A minibinder on the surface of thioredoxin

The binder covers a patch of gammaproteobacterial thioredoxin that runs from the redox-active cysteine motif across neighbouring loops to a short helix. It is a mixed surface of aromatic rings, exposed backbone and charged side chains, and the 89-residue minibinder meets it with its second and third helices and the loop between them.

The target sequence is: MTSPGDPSAHLIDVDLDGFQHEVLDASEVRPVLVDFWADWCAPCHALAPHLGRVVADLDGRIRLAKIEVDEGENMKLAGQYKLRGFPTVILFYRGVELGRFSGARSRREILDWLRIHLPDDLAGLAVS

The starting binder is: NREQRRLRRIARRSRRAIRRVLREWRRLKRRYGATPELYQALLQAATNAFAPVNIYYGEVFDREDRELRRIYEESKREYLRAQREIFYN

Predicted structure:
């Protein structure tokens, strides 16, 4: 169920149990950005609208999975991926981590980062 | 136990770092005002000061260890208080 300009159309909340299916397996079809965030993290809330806008502009060609680290057992993922701070955004494609960044970033910075880290045949997504 | 002692050490370091961030926030705000750039930099610094507590707690997470949880939650409350000061003052 989507509306024009609705960023949530390409955004899902993911937990530990869903990570394999919704991130790693899903990344076989299209890139998945994972946003590791926490309610206590003010910079995470500053990042969220920019990240949502980027994904909405790409119209489902990249997916956004949001993982709230303090929910359930999701802290295990934060440990597993050895996060150094929050927010941390990790790009997955074909089950492989292609890159990550930490800290709040603007929409333009996110797009520039995607151009660098996506494979050449997908880098055009970050300019369209 | 060993994990509890280490988390306490990390939490103490975090508390000291957070207090340092608040002192810098107050000093810089008086001198330059609460600009968006200053606000964002200091909120990120406070987040970075707390993050090691969250990360280590995640590495040693044990749902049944109430002392680990107590240490973590106390440290998180201290961080949230600092964040509110920066955000609202």
């Amino acid at each position: 169920m989507t509306s024009p300009g609705d960023p949530s159309a390409h955004l899902i909340d993911v937990d530990l149990d869903g990570f394999q299916h919704e991130v790693l397996d899903a990344s076989e079809v299209r890139p998945v950005l994972v946003d590791f965030w926490a309610d206590w993290c003010a910079p995470c809330h500053a990042l969220a609208p920019h990240l949502g806008r980027v994904v909405a502009d790409l119209d489902g060609r990249i997916r956004l999975a949001k993982i709230e680290v303090d929910e359930g057992e999701n802290m295990k993922l934060a440990g597993q991926y050895k996060l150094r701070g929050f927010p941390t955004v990790i790009l997955f494609y074909r089950g492989v981590e292609l890159g990550r960044f930490s800290g709040a970033r603007s929409r333009r910075e996110i797009l520039d980062w995607l151009r660098i880290h996506l494979p050449d045949d997908l880098a055009g997504l970050a300019v369209s | 136990n060993r994990e509890q002692r280490r988390l306490r050490r990390i939490a103490r370091r975090s508390r000291r770092a957070i207090r340092r961030v608040l002192r810098e926030w107050r000093r810089l705000k008086r001198r330059y005002g609460a600009t968006p750039e200053l606000y964002q930099a200091l909120l990120q610094a406070a987040t970075n000061a707390f993050a090691p507590v969250n990360i280590y707690y995640g590495e040693v997470f044990d749902r049944e260890d109430r002392e680990l949880r107590r240490i973590y939650e106390e440290s998180k409350r201290e961080y949230l208080r600092a964040q509110r000061e920066i955000f609202y003052n």

Every structure and effect here is predicted, and none rests on a binding measurement. Each design is compared with its parent, the best sequence up to that point.

We begin with Q40V, in the binder's second helix, where the glutamine makes no consistent contact with the target. The design comes out about level with the parent in the prediction and is not kept. Valine finds no steady partner either, which probably explains the indifference.

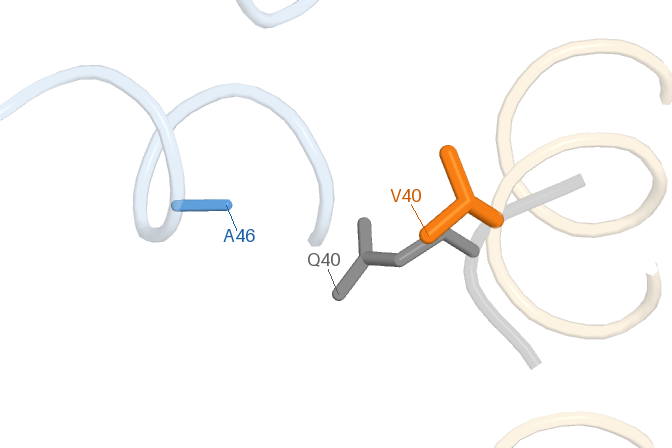
Q40V near target A46, with the old side chain gray, the new one orange and target residues blue. Only one of the repeated predictions is pictured each time, with dashes for its possible hydrogen bonds; the text follows the consensus of the predictions, so the two can differ.

Q44E puts a charge on a side chain that rests against target P43 and hydrogen-bonds to the backbone of F86. The prediction is roughly a tie, and the parent stays. Glutamate has no lasting contact, and the binder shifts: L43 and T47 lose their contacts, while A51, N54 and E59 pick up target R84, L83 and K82 respectively. Those gains may offset the losses.

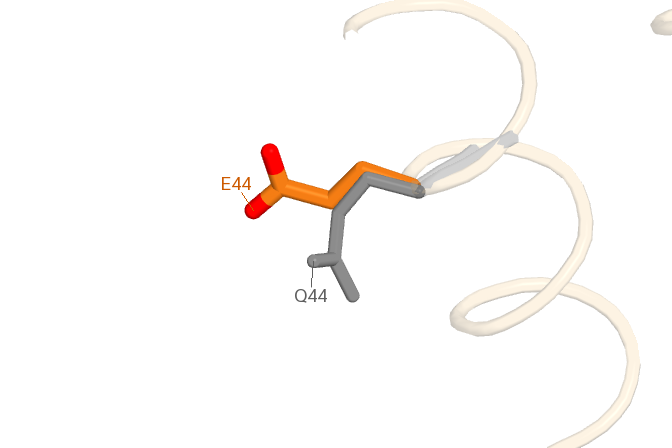
Q44E, with the old binder laid onto the new pose and no target residue near enough to draw.

In the third helix, Q83F replaces a glutamine that touches target A42 and hydrogen-bonds to the backbones of W40 and A42. This design comes out far behind in the prediction. It cannot be placed reliably on the target, so I can only infer that the ring, unable to make those bonds, removes an anchor.

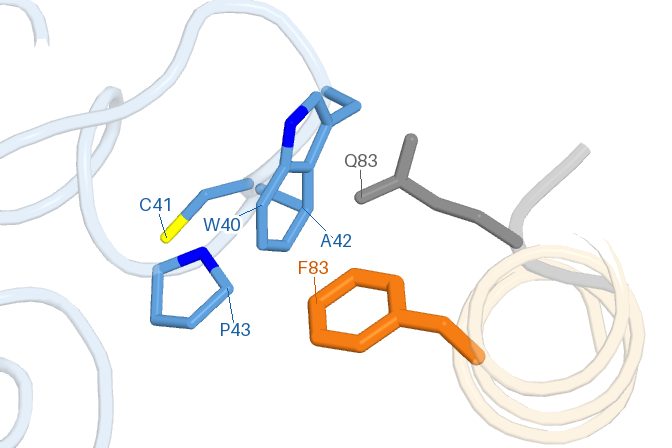
Q83F beside target W40, C41, A42 and P43.

The binder's K76 lies against target W40 and forms a salt bridge with D70. With K76Y, the prediction puts the design far behind, and no dependable pose emerges. Tyrosine has no positive charge to offer the aspartate, and its rigid ring may fit poorly.

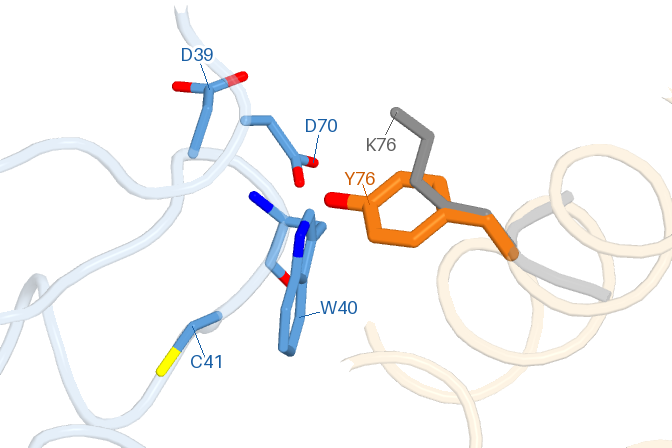
K76Y laid onto the parent's pose, near target D39, W40, C41 and D70.

K76R exchanges that same lysine, next to target W40 and D70, for the other strongly basic residue. It comes out behind in the prediction, again with an uncertain pose. The smaller setback suggests that charge helps, but that lysine's slimmer tip matters too.

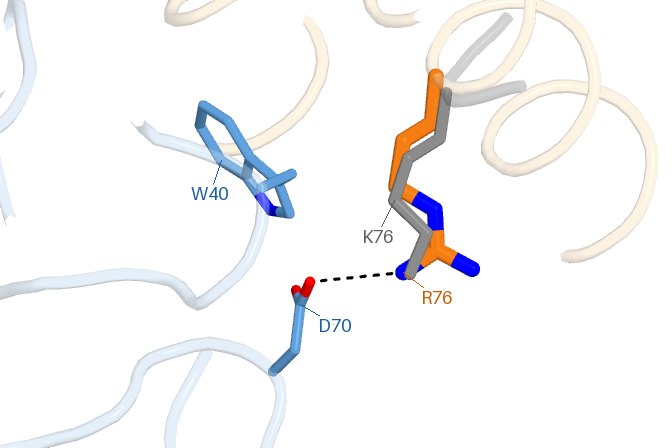
K76R with target W40 and D70.

Y79R changes a third-helix tyrosine that leans on target W40 and hydrogen-bonds to its backbone. In the prediction this falls behind the parent. The placement is too doubtful to read contacts from, though a flexible, charged chain plausibly covers the tryptophan less well than a ring.

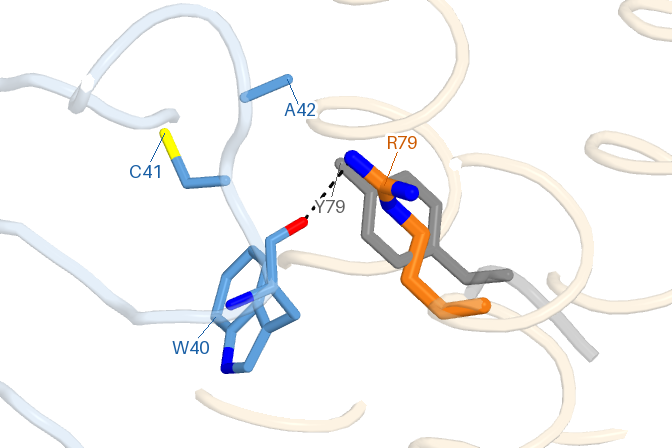
Y79R beside target W40, C41 and A42.

Back in the second helix, I55T replaces an isoleucine lying against target L83 and R84. The design comes out far ahead in the prediction and becomes the parent. Threonine touches target K82 and hydrogen-bonds to the L83 backbone; elsewhere, binder Y72 settles against target D70 and binder L43 leaves target A42. Threonine is branched like isoleucine, but its hydroxyl probably suits the loop's exposed backbone better.

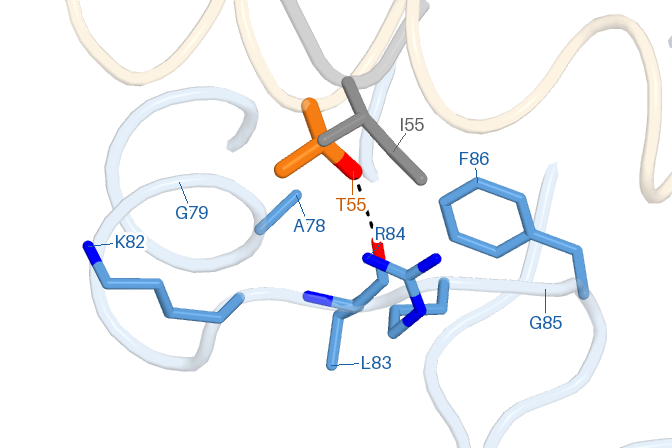
I55T along the target loop from K82 to F86.

A51M lengthens a small residue one turn away, which sits against target G85 and F86. The prediction leaves it far behind, without a trustworthy pose. The helix probably runs too close to the target here to admit methionine.

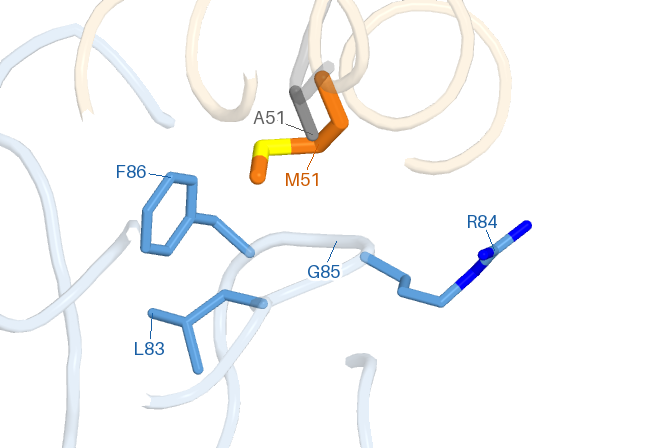
A51M facing target L83, R84, G85 and F86.

T47V swaps a hydroxyl for a methyl on a second-helix residue touching target P43 and F86. It comes out ahead in the prediction and is carried forward with I55T. Valine keeps both contacts and adds target W40 and C41, although binder N54 loses touch with that tryptophan. Since the shape hardly changes, the likely gain is a nonpolar group in nonpolar surroundings.

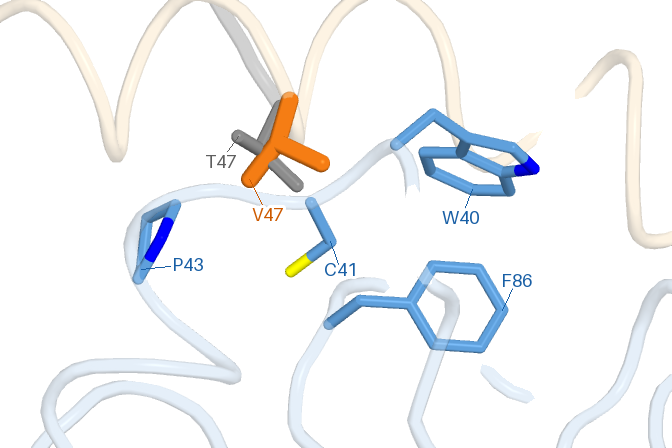
T47V among target W40, C41, P43 and F86.

In this parent, binder Q44 touches target P43 and hydrogen-bonds to the backbones of both F86 and A104. Q44F comes out far behind in the prediction. The ring lies against target S102 and G103 instead, and binder N48 picks up a bond to the target's F86 backbone, which apparently cannot make up for the glutamine's contacts.

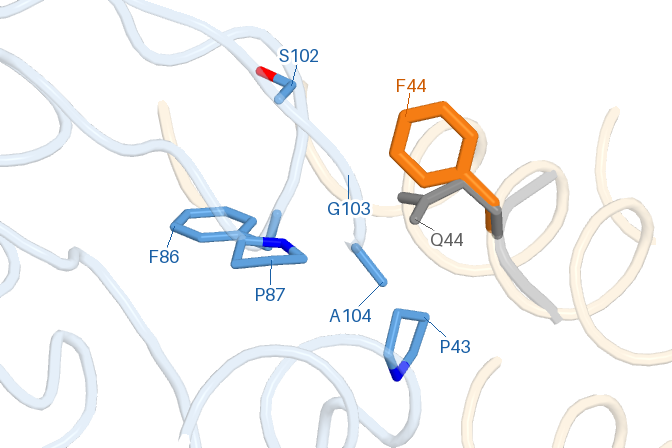
Q44F with target P43, F86, S102, G103 and A104.

G58Q adds a side chain late in the second helix, where glycine only grazes target M75, K76 and G79. This lands far behind in the prediction, and the pose is unresolved. My reading is that glycine lets the two helices approach closely, leaving little room for glutamine.

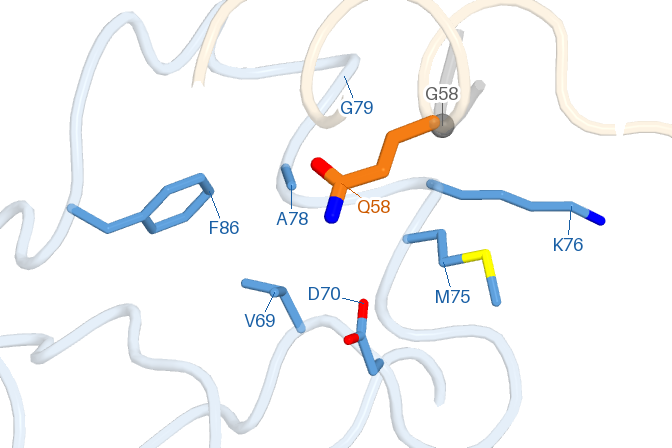
G58Q opposite target M75, K76, A78 and G79.

Next door, E59N replaces a glutamate that contacts target G79 and forms a salt bridge with K82. The design comes out behind in the prediction. Asparagine merely brushes target G79 and the bridge is gone, so both reach and charge seem useful here.

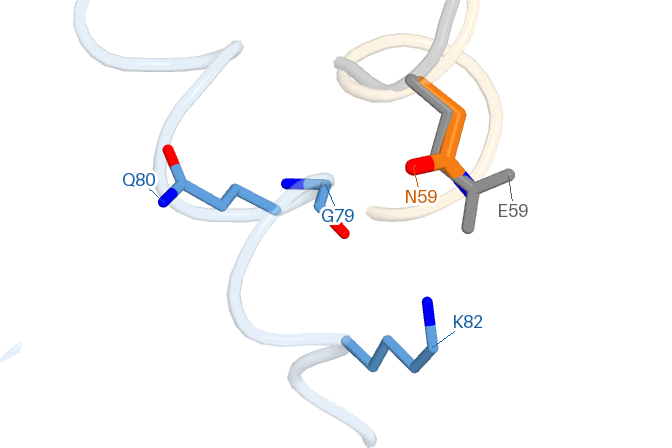
E59N near target G79, Q80 and K82.

Y72W enlarges a third-helix ring that rests on target D70 and M75 and hydrogen-bonds to the aspartate. The prediction places it behind the parent. Tryptophan still touches both residues but lacks the bond, pointing to the tyrosine hydroxyl as the likely difference.

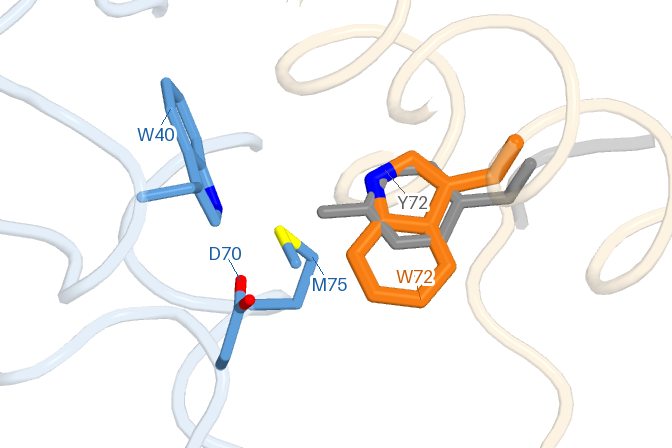
Y72W with target W40, D70 and M75.

V47N puts an amide where valine meets target W40, C41, P43 and F86. It comes out far behind in the prediction. Asparagine keeps only target F86, to whose backbone it hydrogen-bonds, while binder A51 loses target G85 and binder Y79 loses its bond to target W40. The new bond seems a poor trade for valine's nonpolar fit.

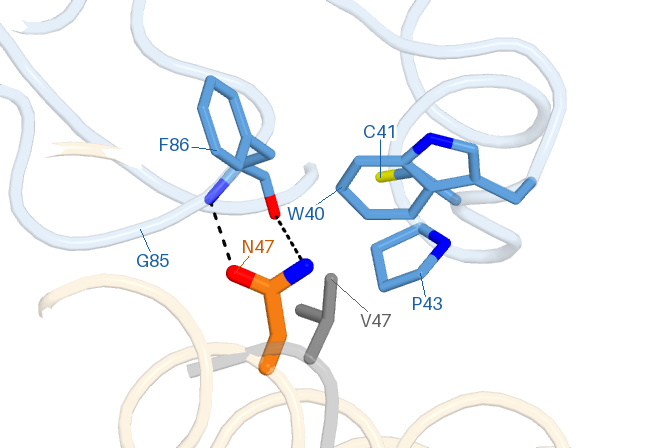
V47N among target W40, C41, P43, G85 and F86.

Q44W returns to the glutamine that touches target P43 and bonds to the F86 and A104 backbones. In the prediction, the design ends up far behind. Tryptophan spreads over target P43, F86, S102 and G103 but makes neither bond, and binder Y72 no longer presses against target D70. Broader coverage appears to be no substitute for the polar pairing.

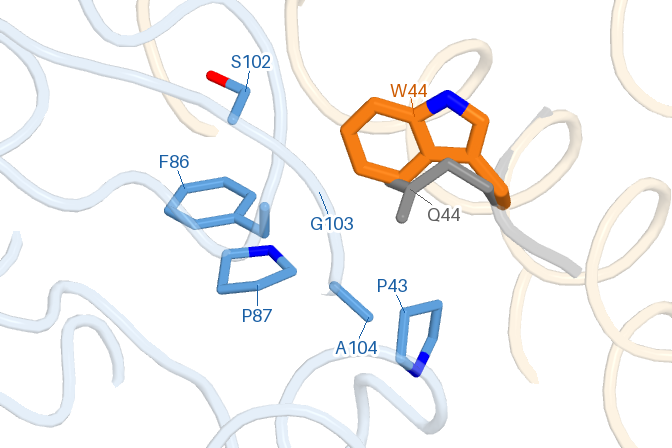
Q44W with target P43, F86, S102, G103 and A104.

Q44M gives that backbone-bonding position a flexible, nonpolar chain of about glutamine's size. This too comes out far behind in the prediction. Methionine touches target P43 and G103 without hydrogen bonds, and binder N54 loses target M75. Bulk alone therefore seems an unlikely explanation, and the amide probably matters in this pose. The earlier tie with glutamate involved a different parent and a shifted pose.

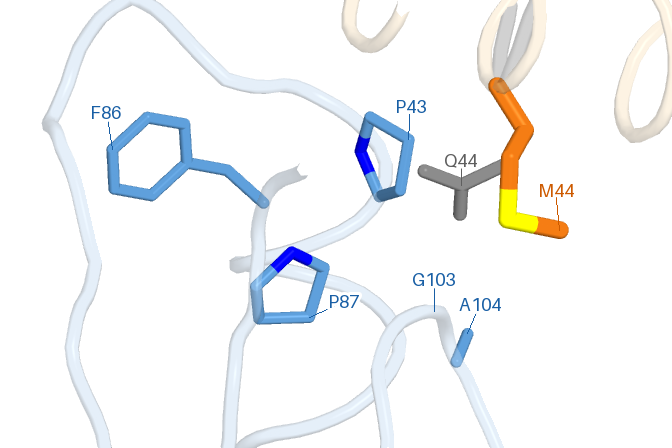
Q44M near target P43, F86, G103 and A104.

T55Y replaces the threonine that touches target K82 and bonds to the L83 backbone. The prediction has it far behind. Tyrosine keeps the lysine contact but not the bond; binder F61 gains target M75, and binder A51 loses target G85. Like isoleucine, tyrosine has no hydroxyl close to the helix, which is presumably where this loop needs one.

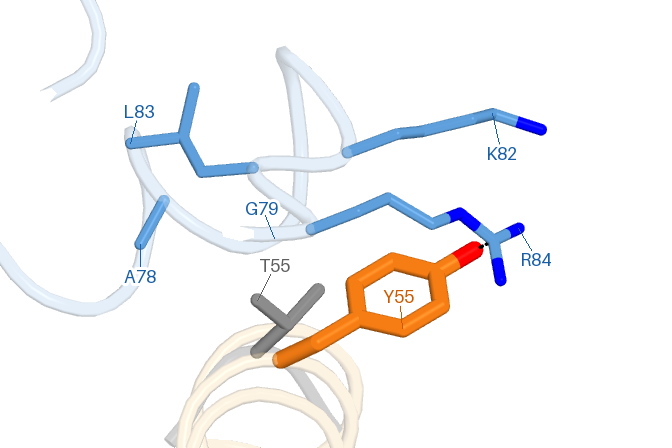
T55Y beside target G79, K82, L83 and R84.

N54I changes an asparagine in the second helix that now lies against target M75 and F86. The design comes out far ahead in the prediction and becomes the parent. Isoleucine holds both contacts and adds target W40, and binder F61 reaches target M75. Binder V47 gives up target C41, and binder Y79 its bond to target W40, but filling the space among these hydrophobic side chains probably outweighs that.

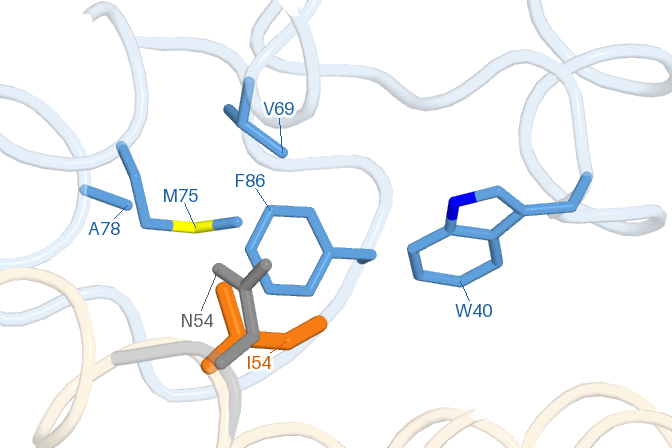
N54I among target W40, V69, M75, A78 and F86.

V47H puts an imidazole in place of the valine, which in this parent rests on target F86. It comes out far behind in the prediction. Histidine touches target W40, C41, G85 and F86 and bonds to the F86 backbone, yet binder Q44 loses its bond to target A104, and binder A51 lifts off target G85 and F86. As with asparagine, a polar group here seems to win its bond at its neighbours' expense.

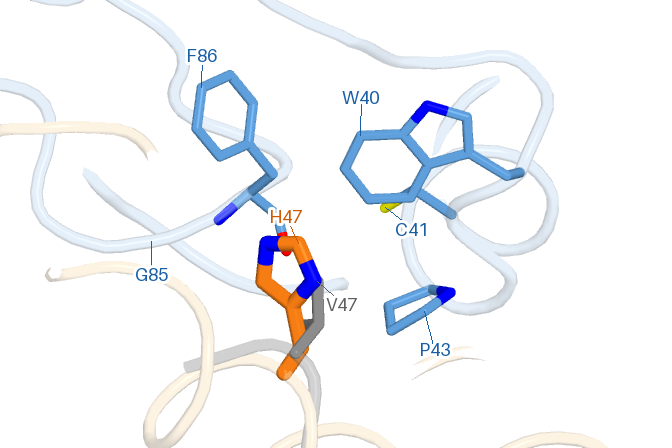
V47H among target W40, C41, P43, G85 and F86.

The best design of the series is T47V+N54I+I55T, which comes out far ahead of the start in the prediction and has a confidently modelled interface.

Its sequence is: NREQRRLRRIARRSRRAIRRVLREWRRLKRRYGATPELYQALLQAAVNAFAPVITYYGEVFDREDRELRRIYEESKREYLRAQREIFYN

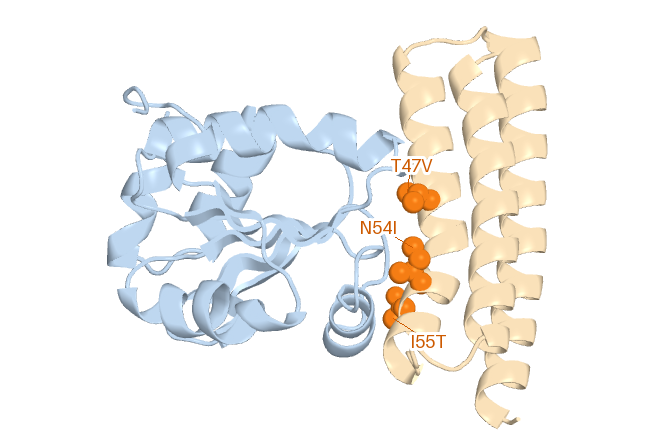
The final complex, with the target pale blue, the binder pale orange and the side chains that differ from the start as orange spheres.

Against this surface, the predictions favor a compact hydrophobic centre on the binder: valine at 47 and isoleucine at 54 over target F86, with the isoleucine also reaching W40 and M75. Binder F50, Y79 and L80 help cover that tryptophan, though only Y79 is varied here. Binder positions 51 and 58 appear to need very small residues.

Around the centre, they favor polar side chains of matching reach. Binder Q44, T55 and Q83 hydrogen-bond to exposed target backbone, binder Y72 and K76 pair with target D70, and binder E59 pairs with target K82. The things to avoid are long side chains where the second helix runs close to the target, polar residues in the hydrophobic centre, and replacements that give up a hydrogen bond or salt bridge for a larger ring.